Substitutions in an antibody Fv against a Solirubrobacterales GST N-terminal domain-containing protein

Target sequence: MSTKLHTCGASWLKIDAHPCWTVEKALNERGVDYEAVRGPTYPRSRRKAIEEHTNQRLLPVIETADGTWIREDSKVLIERINTGEFD

Starting antibody Fv: VH: EVQLVQSGAEVKKPGDSLKISCKGSGYTFTSYFLGWVRQKPGKGLEWMGIIAPGTSETRYSPSSLGQVSISVDKSISTAYLQWSSLKASDTAMYYCARYAGTEESDDDGDYFPYWGQGTLVTVSS VL: QSVLTQPPSVSAAPGQKVTISCSGSNSNIGAFYVSWYQQLPETAPKLLIYENDVRSSGIPDRFSGSKSGTSATLGITGLQTGDEADYYCGTGDDSLGVYVFGTGTKVTVL

Predicted structure:
């Protein structure tokens, strides 16, 4: 299984102020093998899988190859990517 | 109630400068991206660009890049669209519209659920 | 630039059905959710449908949306004179990093 990036519907908006994009950008720059997965973005109550695995509804979320679901502040998540945690 | 209230209609001449405004209320202004949409007479909707009000970072359409400037004054919850030198082809209705929320918001939809009433800009010689 | 193509106009008698197509590409409709907007004469656009097929709050169920591949469709059944408006599809486009609206379709009730 590959790493999955659960991302929002607005990921076409490639600017630094957009957490879904900045996390994807960090994965790309690190060369992580991942699959982008878009779930329902509104209303957030439709994000049942995200909520079940992370106890919250916000994106982005990384699902590791071993089935761990990770939601962090995007800057923290980018630091974890840059240390090679998801290689 | 979310509201976007735009400045009034403008009649200008080619070469004039212009700054039109869009004031947001009923929500946390810095929590959502805000876009500008142009509609020339008898034509369709054209996305011009978007701003992140918390950082002032912008993204422009290719046709708008270098032609207009999008900015905000977050202390008064207001976005702006600005020209340094208007052309007759800038005659249009201009709408602001609220877009997806940031990471700090519960609403990060990929569509425009709230629109301003529009500002008609007429540029004629 | 990247253009979502719609028929310029459609028309039908009251009570009938119209459909409006929106043709795109893998970089837009094929990659992202599609929304539909209604613009009544001399008014701002209003969101009708988001996430391909979800009606916005207060939109009657005679409005419906669907998406297949790189195309999307808006359906209006039970056509009423109050439905005379311009209709636009919209979505993100990944090739230029922009949002795009379709070319627009005028609905006329005969």
């Amino acid at each position: 299984m590959s790493t999955k990036l659960h991302t929002c519907g607005a990921s076409w908006l490639k600017i630094d102020a957009h957490p879904c994009w900045t996390v994807e950008k960090a994965l790309n720059e690190r060369g992580v093998d991942y699959e982008a997965v878009r779930g329902p973005t509104y209303p957030r109550s439709r994000r049942k899988a995200i909520e079940e695995h992370t106890n919250q509804r916000l994106l982005p979320v990384i699902e590791t190859a071993d089935g761990t679901w990770i939601r962090e502040d995007s800057k923290v998540l980018i630091e974890r990517i840059n240390t090679g945690e998801f290689d | 109630e979310v509201q976007l209230v735009q400045s009034g209609a403008e009649v200008k001449k080619p070469g004039d400068s212009l700054k039109i405004s869009c004031k947001g209320s009923g929500y946390t202004f810095t929590s959502y991206f805000l876009g500008w949409v142009r509609q020339k007479p008898g034509k369709g909707l054209e996305w011009m660009g978007i701003i992140a009000p918390g950082t002032s970072e912008t993204r422009y359409s290719p046709s708008s890049l270098g032609q207009v400037s999008i900015s905000v004054d977050k202390s008064i919850s207001t976005a702006y669209l600005q020209w340094s030198s208007l052309k007759a082809s800038d005659t249009a209705m201009y709408y602001c519209a609220r877009y997806a929320g940031t990471e700090e918001s519960d609403d990060d939809g990929d569509y425009f659920p709230y629109w301003g009433q529009g500002t008609l800009v007429t540029v004629s010689s | 630039q990247s253009v979502l193509t719609q028929p310029p106009s459609v028309s039908a008698a009251p009570g009938q059905k119209v459909t409006i197509s929106c043709s795109g590409s893998n970089s837009n409709i094929g990659a992202f959710y599609v929304s539909w907007y209604q613009q009544l004469p001399e008014t701002a656009p209003k969101l009708l449908i988001y996430e391909n097929d979800v009606r916005s709050s207060g939109i009657p169920d005679r409005f419906s949306g669907s998406k297949s591949g790189t195309s999307a469709t808006l359906g209006i059944t039970g056509l009423q004179t109050g439905d005379e408006a311009d209709y636009y599809c919209g979505t993100g486009d990944d090739s230029l990093g922009v949002y795009v609206f379709g070319t627009g379709t005028k609905v006329t009730v005969l």

The site centered on the target loop from Cys8 to His18, which includes Trp12, Leu13 and Ile15. Nearby lay Gly39, Pro40 and a helix carrying Arg44, Arg46 and Arg47. Numbering is sequential along each chain, and residues without a heavy-chain or light-chain label belong to the target. All structures and binding effects here were computed, not measured, and may be mistaken.

The first variant combined heavy-chain S31G and E103V. The serine had no stable target contact, while the glutamate packed against Pro19, formed a salt bridge with Arg71 and hydrogen-bonded to Ser74. Predicted binding was about the same, so the starting design stayed. The glycine made no stable contact either, and the valine only brushed Ala17 and Pro19. The glutamate's bonds may have been worth little, perhaps because it also sat near the like charge of Asp73.

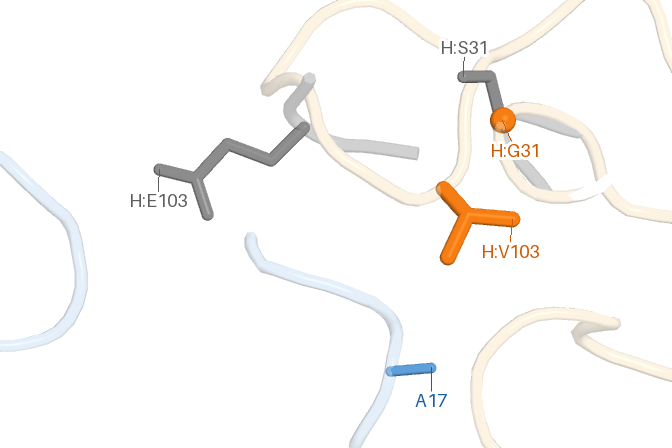
Heavy-chain E103V and S31G with target Ala17, the old binder overlaid on the new pose, with old side chains gray, new ones orange and target residues blue. These views use one predicted model apiece and draw its polar contacts as dashes; some don't hold up in repeat predictions, and the text doesn't count them.

Heavy-chain G101L came with light-chain F32N. The glycine had no lasting contact, and the phenylalanine lay against Trp12 and Arg38. This variant ranked better and became the best design so far. The leucine grazed Arg44, and the asparagine sat lightly along Gly9 to Trp12. Light-chain Asp94 traded its Lys14 salt bridge for hydrogen bonds to Ser11 and the Trp12 backbone. Removing the ring may have let the target loop settle closer, though neither substitution was tested alone.

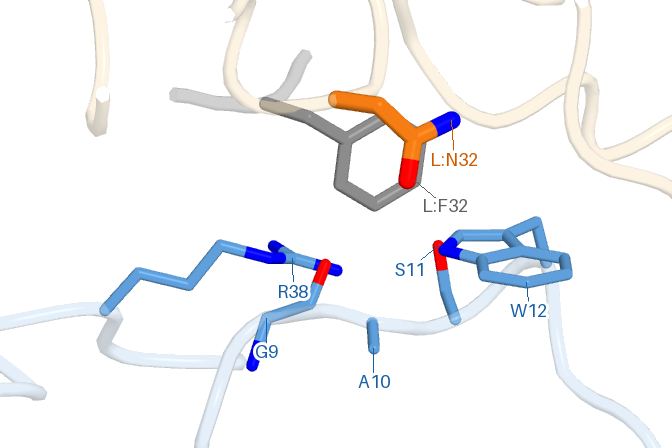
Light-chain F32N with target Gly9, Ala10, Ser11, Trp12 and Arg38.

Heavy-chain I50V and L101Q replaced an isoleucine packed against Leu13 and the leucine that grazed Arg44. The result was a large predicted loss. The valine hardly reached Leu13, and the glutamine made only faint contact with Cys8 and His18. Shortening the isoleucine plausibly loosened a hydrophobic contact, but the more polar glutamine could share the blame.

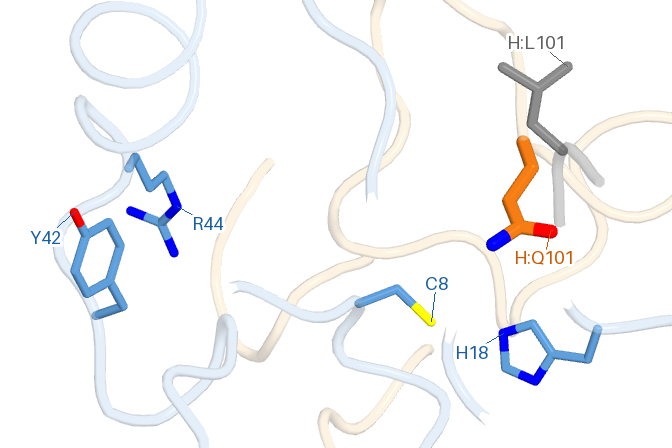
Heavy-chain L101Q with target Cys8, His18, Tyr42 and Arg44.

Two acids changed length in heavy-chain D108E and light-chain E51D. The heavy-chain aspartate had only skimmed Arg44, whereas the light-chain glutamate hydrogen-bonded to Thr41 and Tyr42 and paired with Arg46. The ranking hardly moved, and neither substitution was kept. Both new residues brushed Tyr42, and the light-chain bonds were gone. Those bonds may have been exposed enough for water to replace them cheaply.

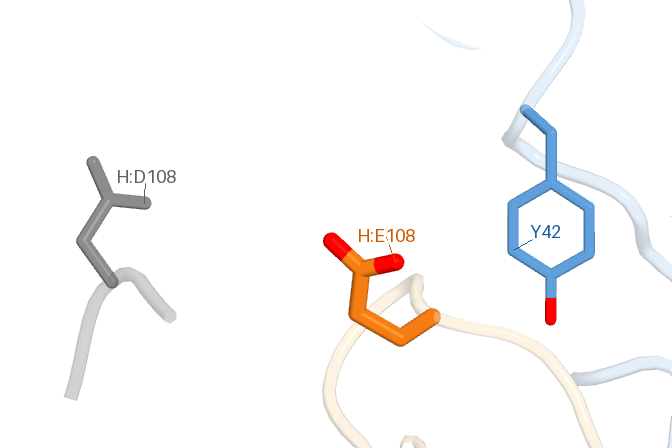
Heavy-chain D108E with target Tyr42, the old binder overlaid on the new pose.

Heavy-chain I50A was paired with light-chain D94F, changing the isoleucine on Leu13 and the aspartate that hydrogen-bonded to Ser11, Trp12 and Lys14. This variant was predicted to bind far worse. The alanine had no stable contact, and the phenylalanine packed against Ser11, Trp12 and Arg38 without any of the hydrogen bonds. The added packing apparently could not make up for losing both a hydrophobic contact and a polar anchor.

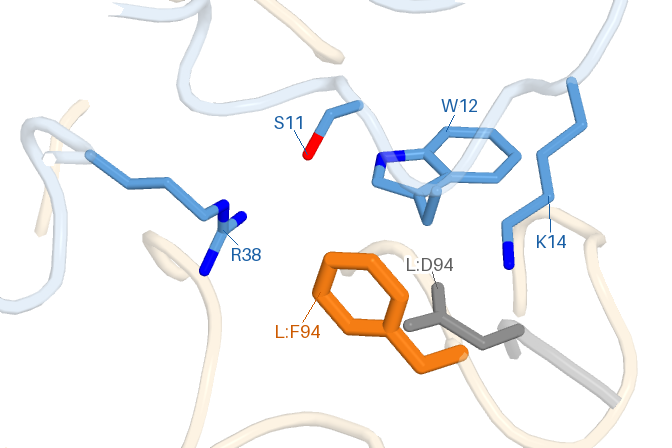
Light-chain D94F with target Ser11, Trp12, Lys14 and Arg38.

Next came heavy-chain E57L and light-chain G92R. The glutamate packed against Ile15 and Asp16 and hydrogen-bonded to the Asp16 and Ala17 backbone, while the glycine just touched Trp12. The pair ranked far worse. No reliable pose emerged, so the new contacts are unknown. A leucine side chain cannot form those hydrogen bonds, and arginine might crowd Trp12, but both explanations are conjecture.

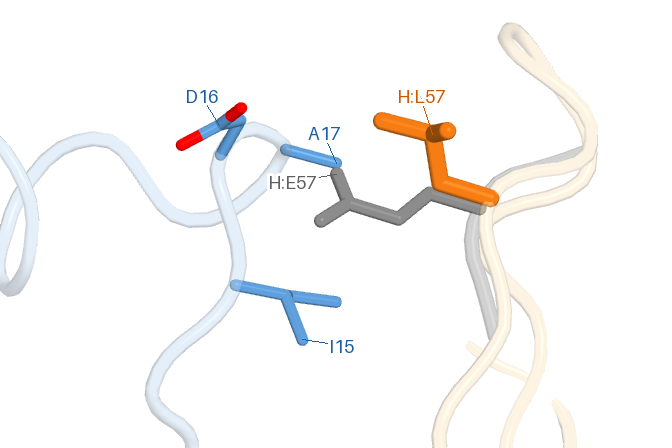
Heavy-chain E57L with target Ile15, Asp16 and Ala17, the variant overlaid on the earlier design's pose.

Heavy-chain D110M altered a residue without steady contacts, and light-chain D94N altered the aspartate bonded to the Ser11 loop. Together they were expected to reduce affinity. The methionine packed against Ala10, and the asparagine kept the hydrogen bonds, so the contacts do not explain the loss. Each substitution removed a negative charge, which may matter beside such a basic site.

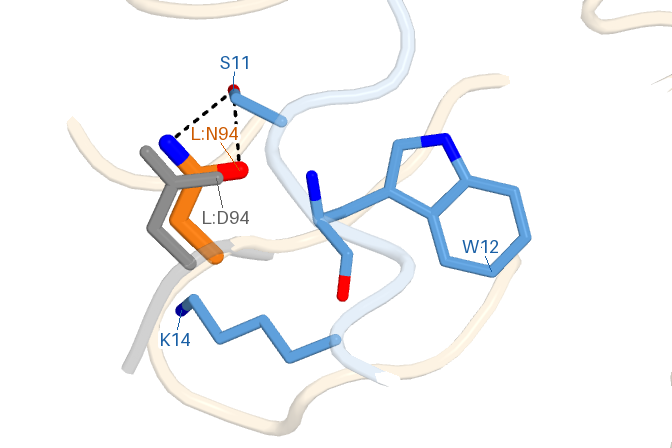
Light-chain D94N with target Ser11, Trp12 and Lys14.

Heavy-chain D108E returned alongside light-chain G92V. The original residues had lightly touched Arg44 and Trp12, respectively. A large predicted loss followed. The pose shifted, with the glutamate against Cys8 and the valine against Trp12, and light-chain Asp94 lost its hydrogen bonds to Ser11 and Trp12. Since D108E had been tolerated in another pairing, the valine is the likelier cause, perhaps because there was little room beside Trp12.

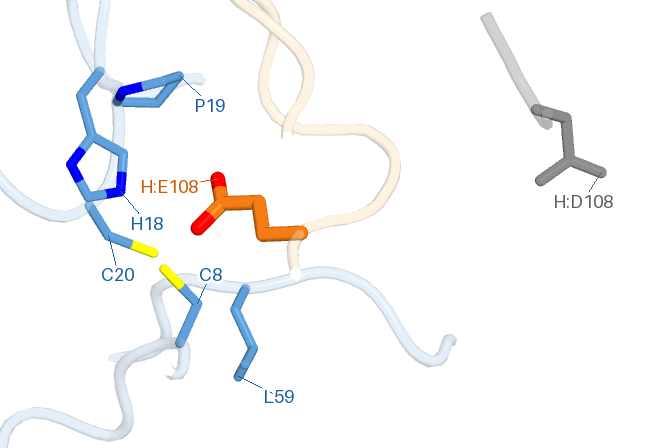
Heavy-chain D108E with target Cys8, His18, Pro19, Cys20 and Leu59, the old binder overlaid on the new pose.

In heavy-chain L101Y with light-chain Y99F, the leucine had been brushing Arg44 and the tyrosine packing against Trp12. The variant ranked worse. The new tyrosine found no stable contact, the phenylalanine still packed against Trp12, and heavy-chain Asp106 gained a salt bridge with Arg57. The contacts offer no clear cause for the drop.

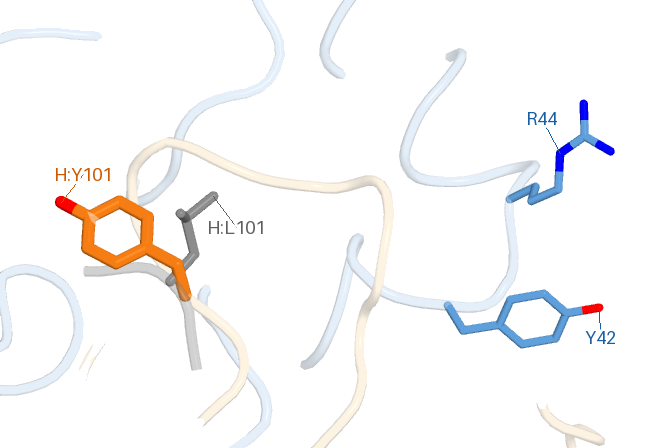
Heavy-chain L101Y with target Tyr42 and Arg44.

Heavy-chain E103T and S105G both fell in CDR-H3. In the best design so far, the glutamate no longer had a steady contact, and the serine's backbone hydrogen-bonded to Arg44. The pair was predicted to bind better, and both were carried forward. The threonine brushed Ala17 and Pro19, and the glycine lay lightly against Pro19, Leu58, Leu59 and Arg71. Heavy-chain Leu101 now packed against Ala10, while heavy-chain Asp106 packed against Cys8 and hydrogen-bonded to His18. The smaller residues may have let the loop seat itself differently, although their separate effects are unknown.

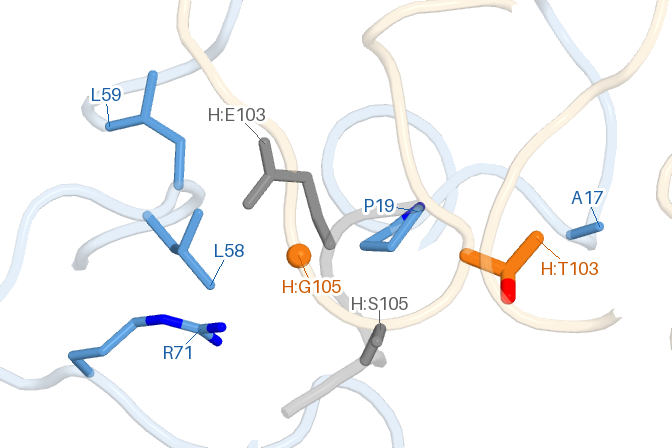
Heavy-chain S105G and E103T with target Ala17, Pro19, Leu58, Leu59 and Arg71, the old binder overlaid on the new pose.

On that background, heavy-chain E104M changed a residue whose backbone bonded to Arg71, and light-chain V98Y changed one at the edge of Trp12. Predicted affinity fell sharply. Both contacts survived, but heavy-chain Asp106 lost its hold on Cys8, His18 and Cys20. The damage may therefore have been indirect, through the seating of CDR-H3.

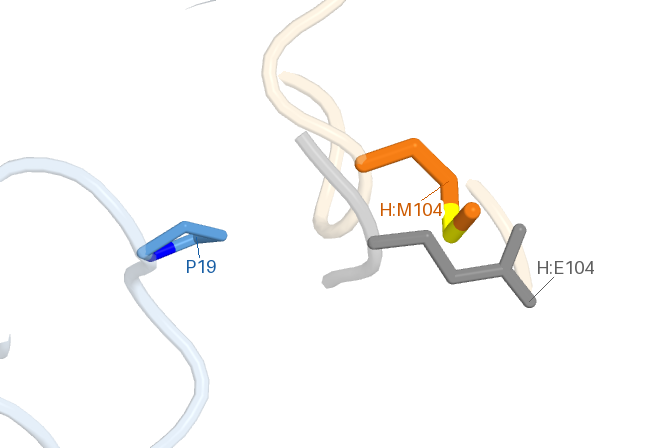
Heavy-chain E104M with target Pro19.

Light-chain Y33W and D53E were tried together. The tyrosine packed against Gly9, Gly39 and Pro40 and hydrogen-bonded to the Gly39 backbone, and the aspartate formed a salt bridge with Arg44. This gave a predicted loss. The tryptophan kept the packing but not the hydrogen bond, and the glutamate made no stable contact. Both polar interactions seem to have needed a particular geometry that similar residues did not reproduce.

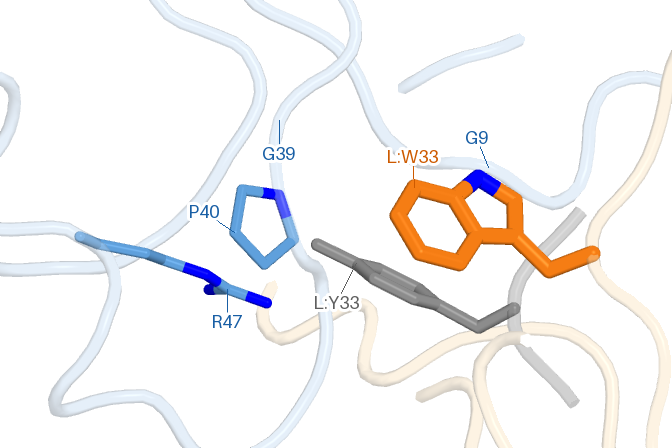
Light-chain Y33W with target Gly9, Gly39, Pro40 and Arg47.

Heavy-chain F33Y added a hydroxyl to the ring nestled against Leu13, Ile15, Ala17 and His18, while light-chain V98F enlarged the valine beside Trp12. The combination was predicted to bind worse. The tyrosine gained a hydrogen bond to the Ala17 backbone but stopped packing against Ala17 and His18, and the phenylalanine only grazed Trp12. Heavy-chain Asp106 lost the same contacts as in the V98Y variant, hinting that an aromatic at light-chain position 98 disturbed CDR-H3.

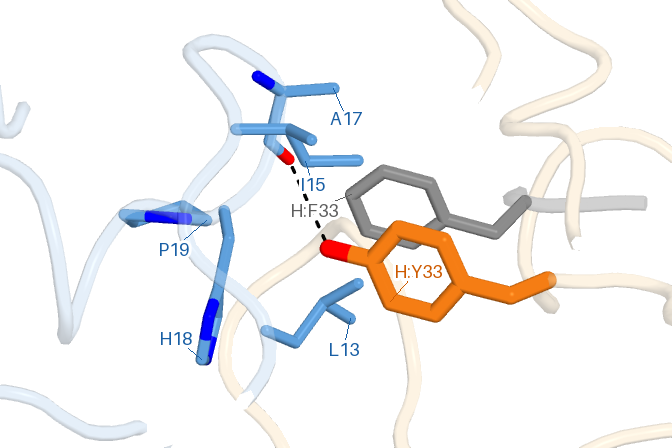
Heavy-chain F33Y with target Leu13, Ile15, Ala17, His18 and Pro19.

Heavy-chain G105D and light-chain D53I replaced the glycine near Pro19 and Leu59 and the aspartate paired with Arg44. This variant ranked far worse. The new aspartate hydrogen-bonded to Ser74 but sat close to Asp73, and the isoleucine had no steady contact. The pose shifted, and heavy-chain Asp106 left Cys8, His18 and Cys20 for Arg44 and Leu58. Charge repulsion, displacement of the loop and loss of the light-chain salt bridge could all have contributed.

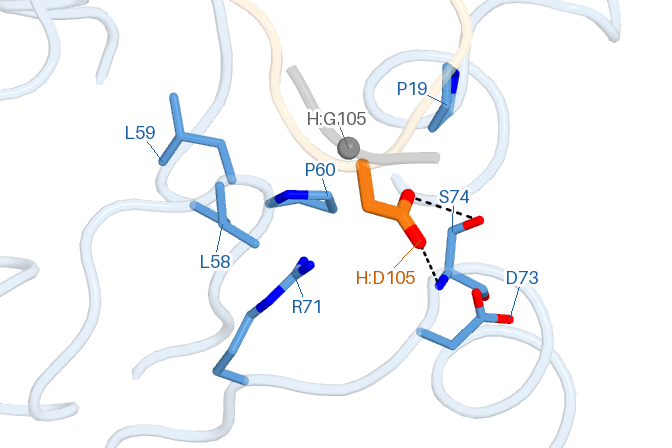
Heavy-chain G105D with target Pro19, Leu58, Leu59, Pro60, Arg71, Asp73 and Ser74.

Heavy-chain E57Q neutralized the glutamate bonded to the Asp16 and Ala17 backbone, and light-chain D94E lengthened the aspartate bonded to Ser11 and Trp12. The substitutions were expected to reduce affinity. The glutamine kept its hydrogen bonds but no longer packed against Ile15, and the glutamate kept Ser11 but lost the bond to the Trp12 backbone. Any relief of repulsion from Asp16 was apparently outweighed.

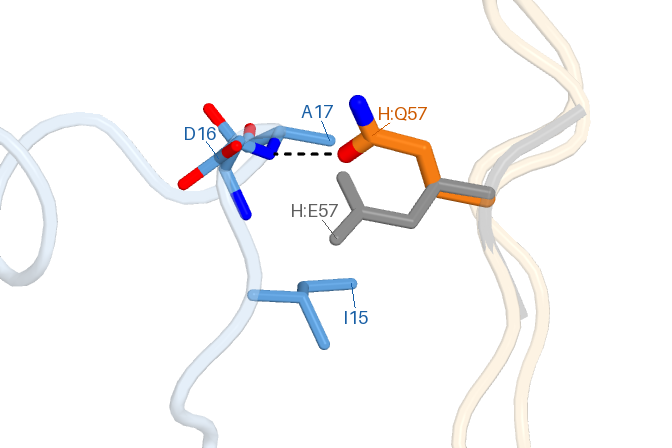
Heavy-chain E57Q with target Ile15, Asp16 and Ala17.

The best design overall carried heavy-chain G101L, E103T and S105G with light-chain F32N. It ranked far better than the start, and its interface was predicted with confidence.

Final antibody Fv: VH: EVQLVQSGAEVKKPGDSLKISCKGSGYTFTSYFLGWVRQKPGKGLEWMGIIAPGTSETRYSPSSLGQVSISVDKSISTAYLQWSSLKASDTAMYYCARYALTTEGDDDGDYFPYWGQGTLVTVSS VL: QSVLTQPPSVSAAPGQKVTISCSGSNSNIGANYVSWYQQLPETAPKLLIYENDVRSSGIPDRFSGSKSGTSATLGITGLQTGDEADYYCGTGDDSLGVYVFGTGTKVTVL

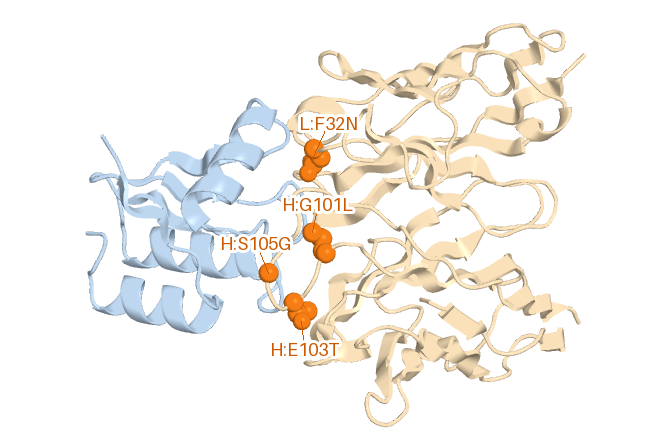
The whole final complex, with the target pale blue, the binder pale orange and side chains that differ from the start as orange spheres.

Because substitutions came in pairs, the preferences at single positions are inferences. The predictions favor close hydrophobic packing on the target loop, with heavy-chain Trp47 and the Tyr99 of each chain on Trp12, heavy-chain Phe33 and Ile50 on Leu13, and heavy-chain Leu101 on Ala10. They also favor well-placed hydrogen bonds from light-chain Asn32 and Asp94 to Ser11, light-chain Tyr33 to Gly39, and heavy-chain Glu57 to the Asp16 and Ala17 backbone.

In CDR-H3, the predictions favor small residues at heavy-chain positions 103 and 105, with heavy-chain Asp106 reaching Cys8, His18 and Cys20. The target's arginines suit acidic partners, with heavy-chain Asp107 at Arg57, heavy-chain Asp108 at Arg46 and Arg47, and light-chain Asp53 at Arg44. They argue against shrinking heavy-chain Ile50, adding bulk at light-chain positions 92 or 98, replacing light-chain Asp94 even conservatively, or putting an acid at heavy-chain position 105 next to the target's Asp73.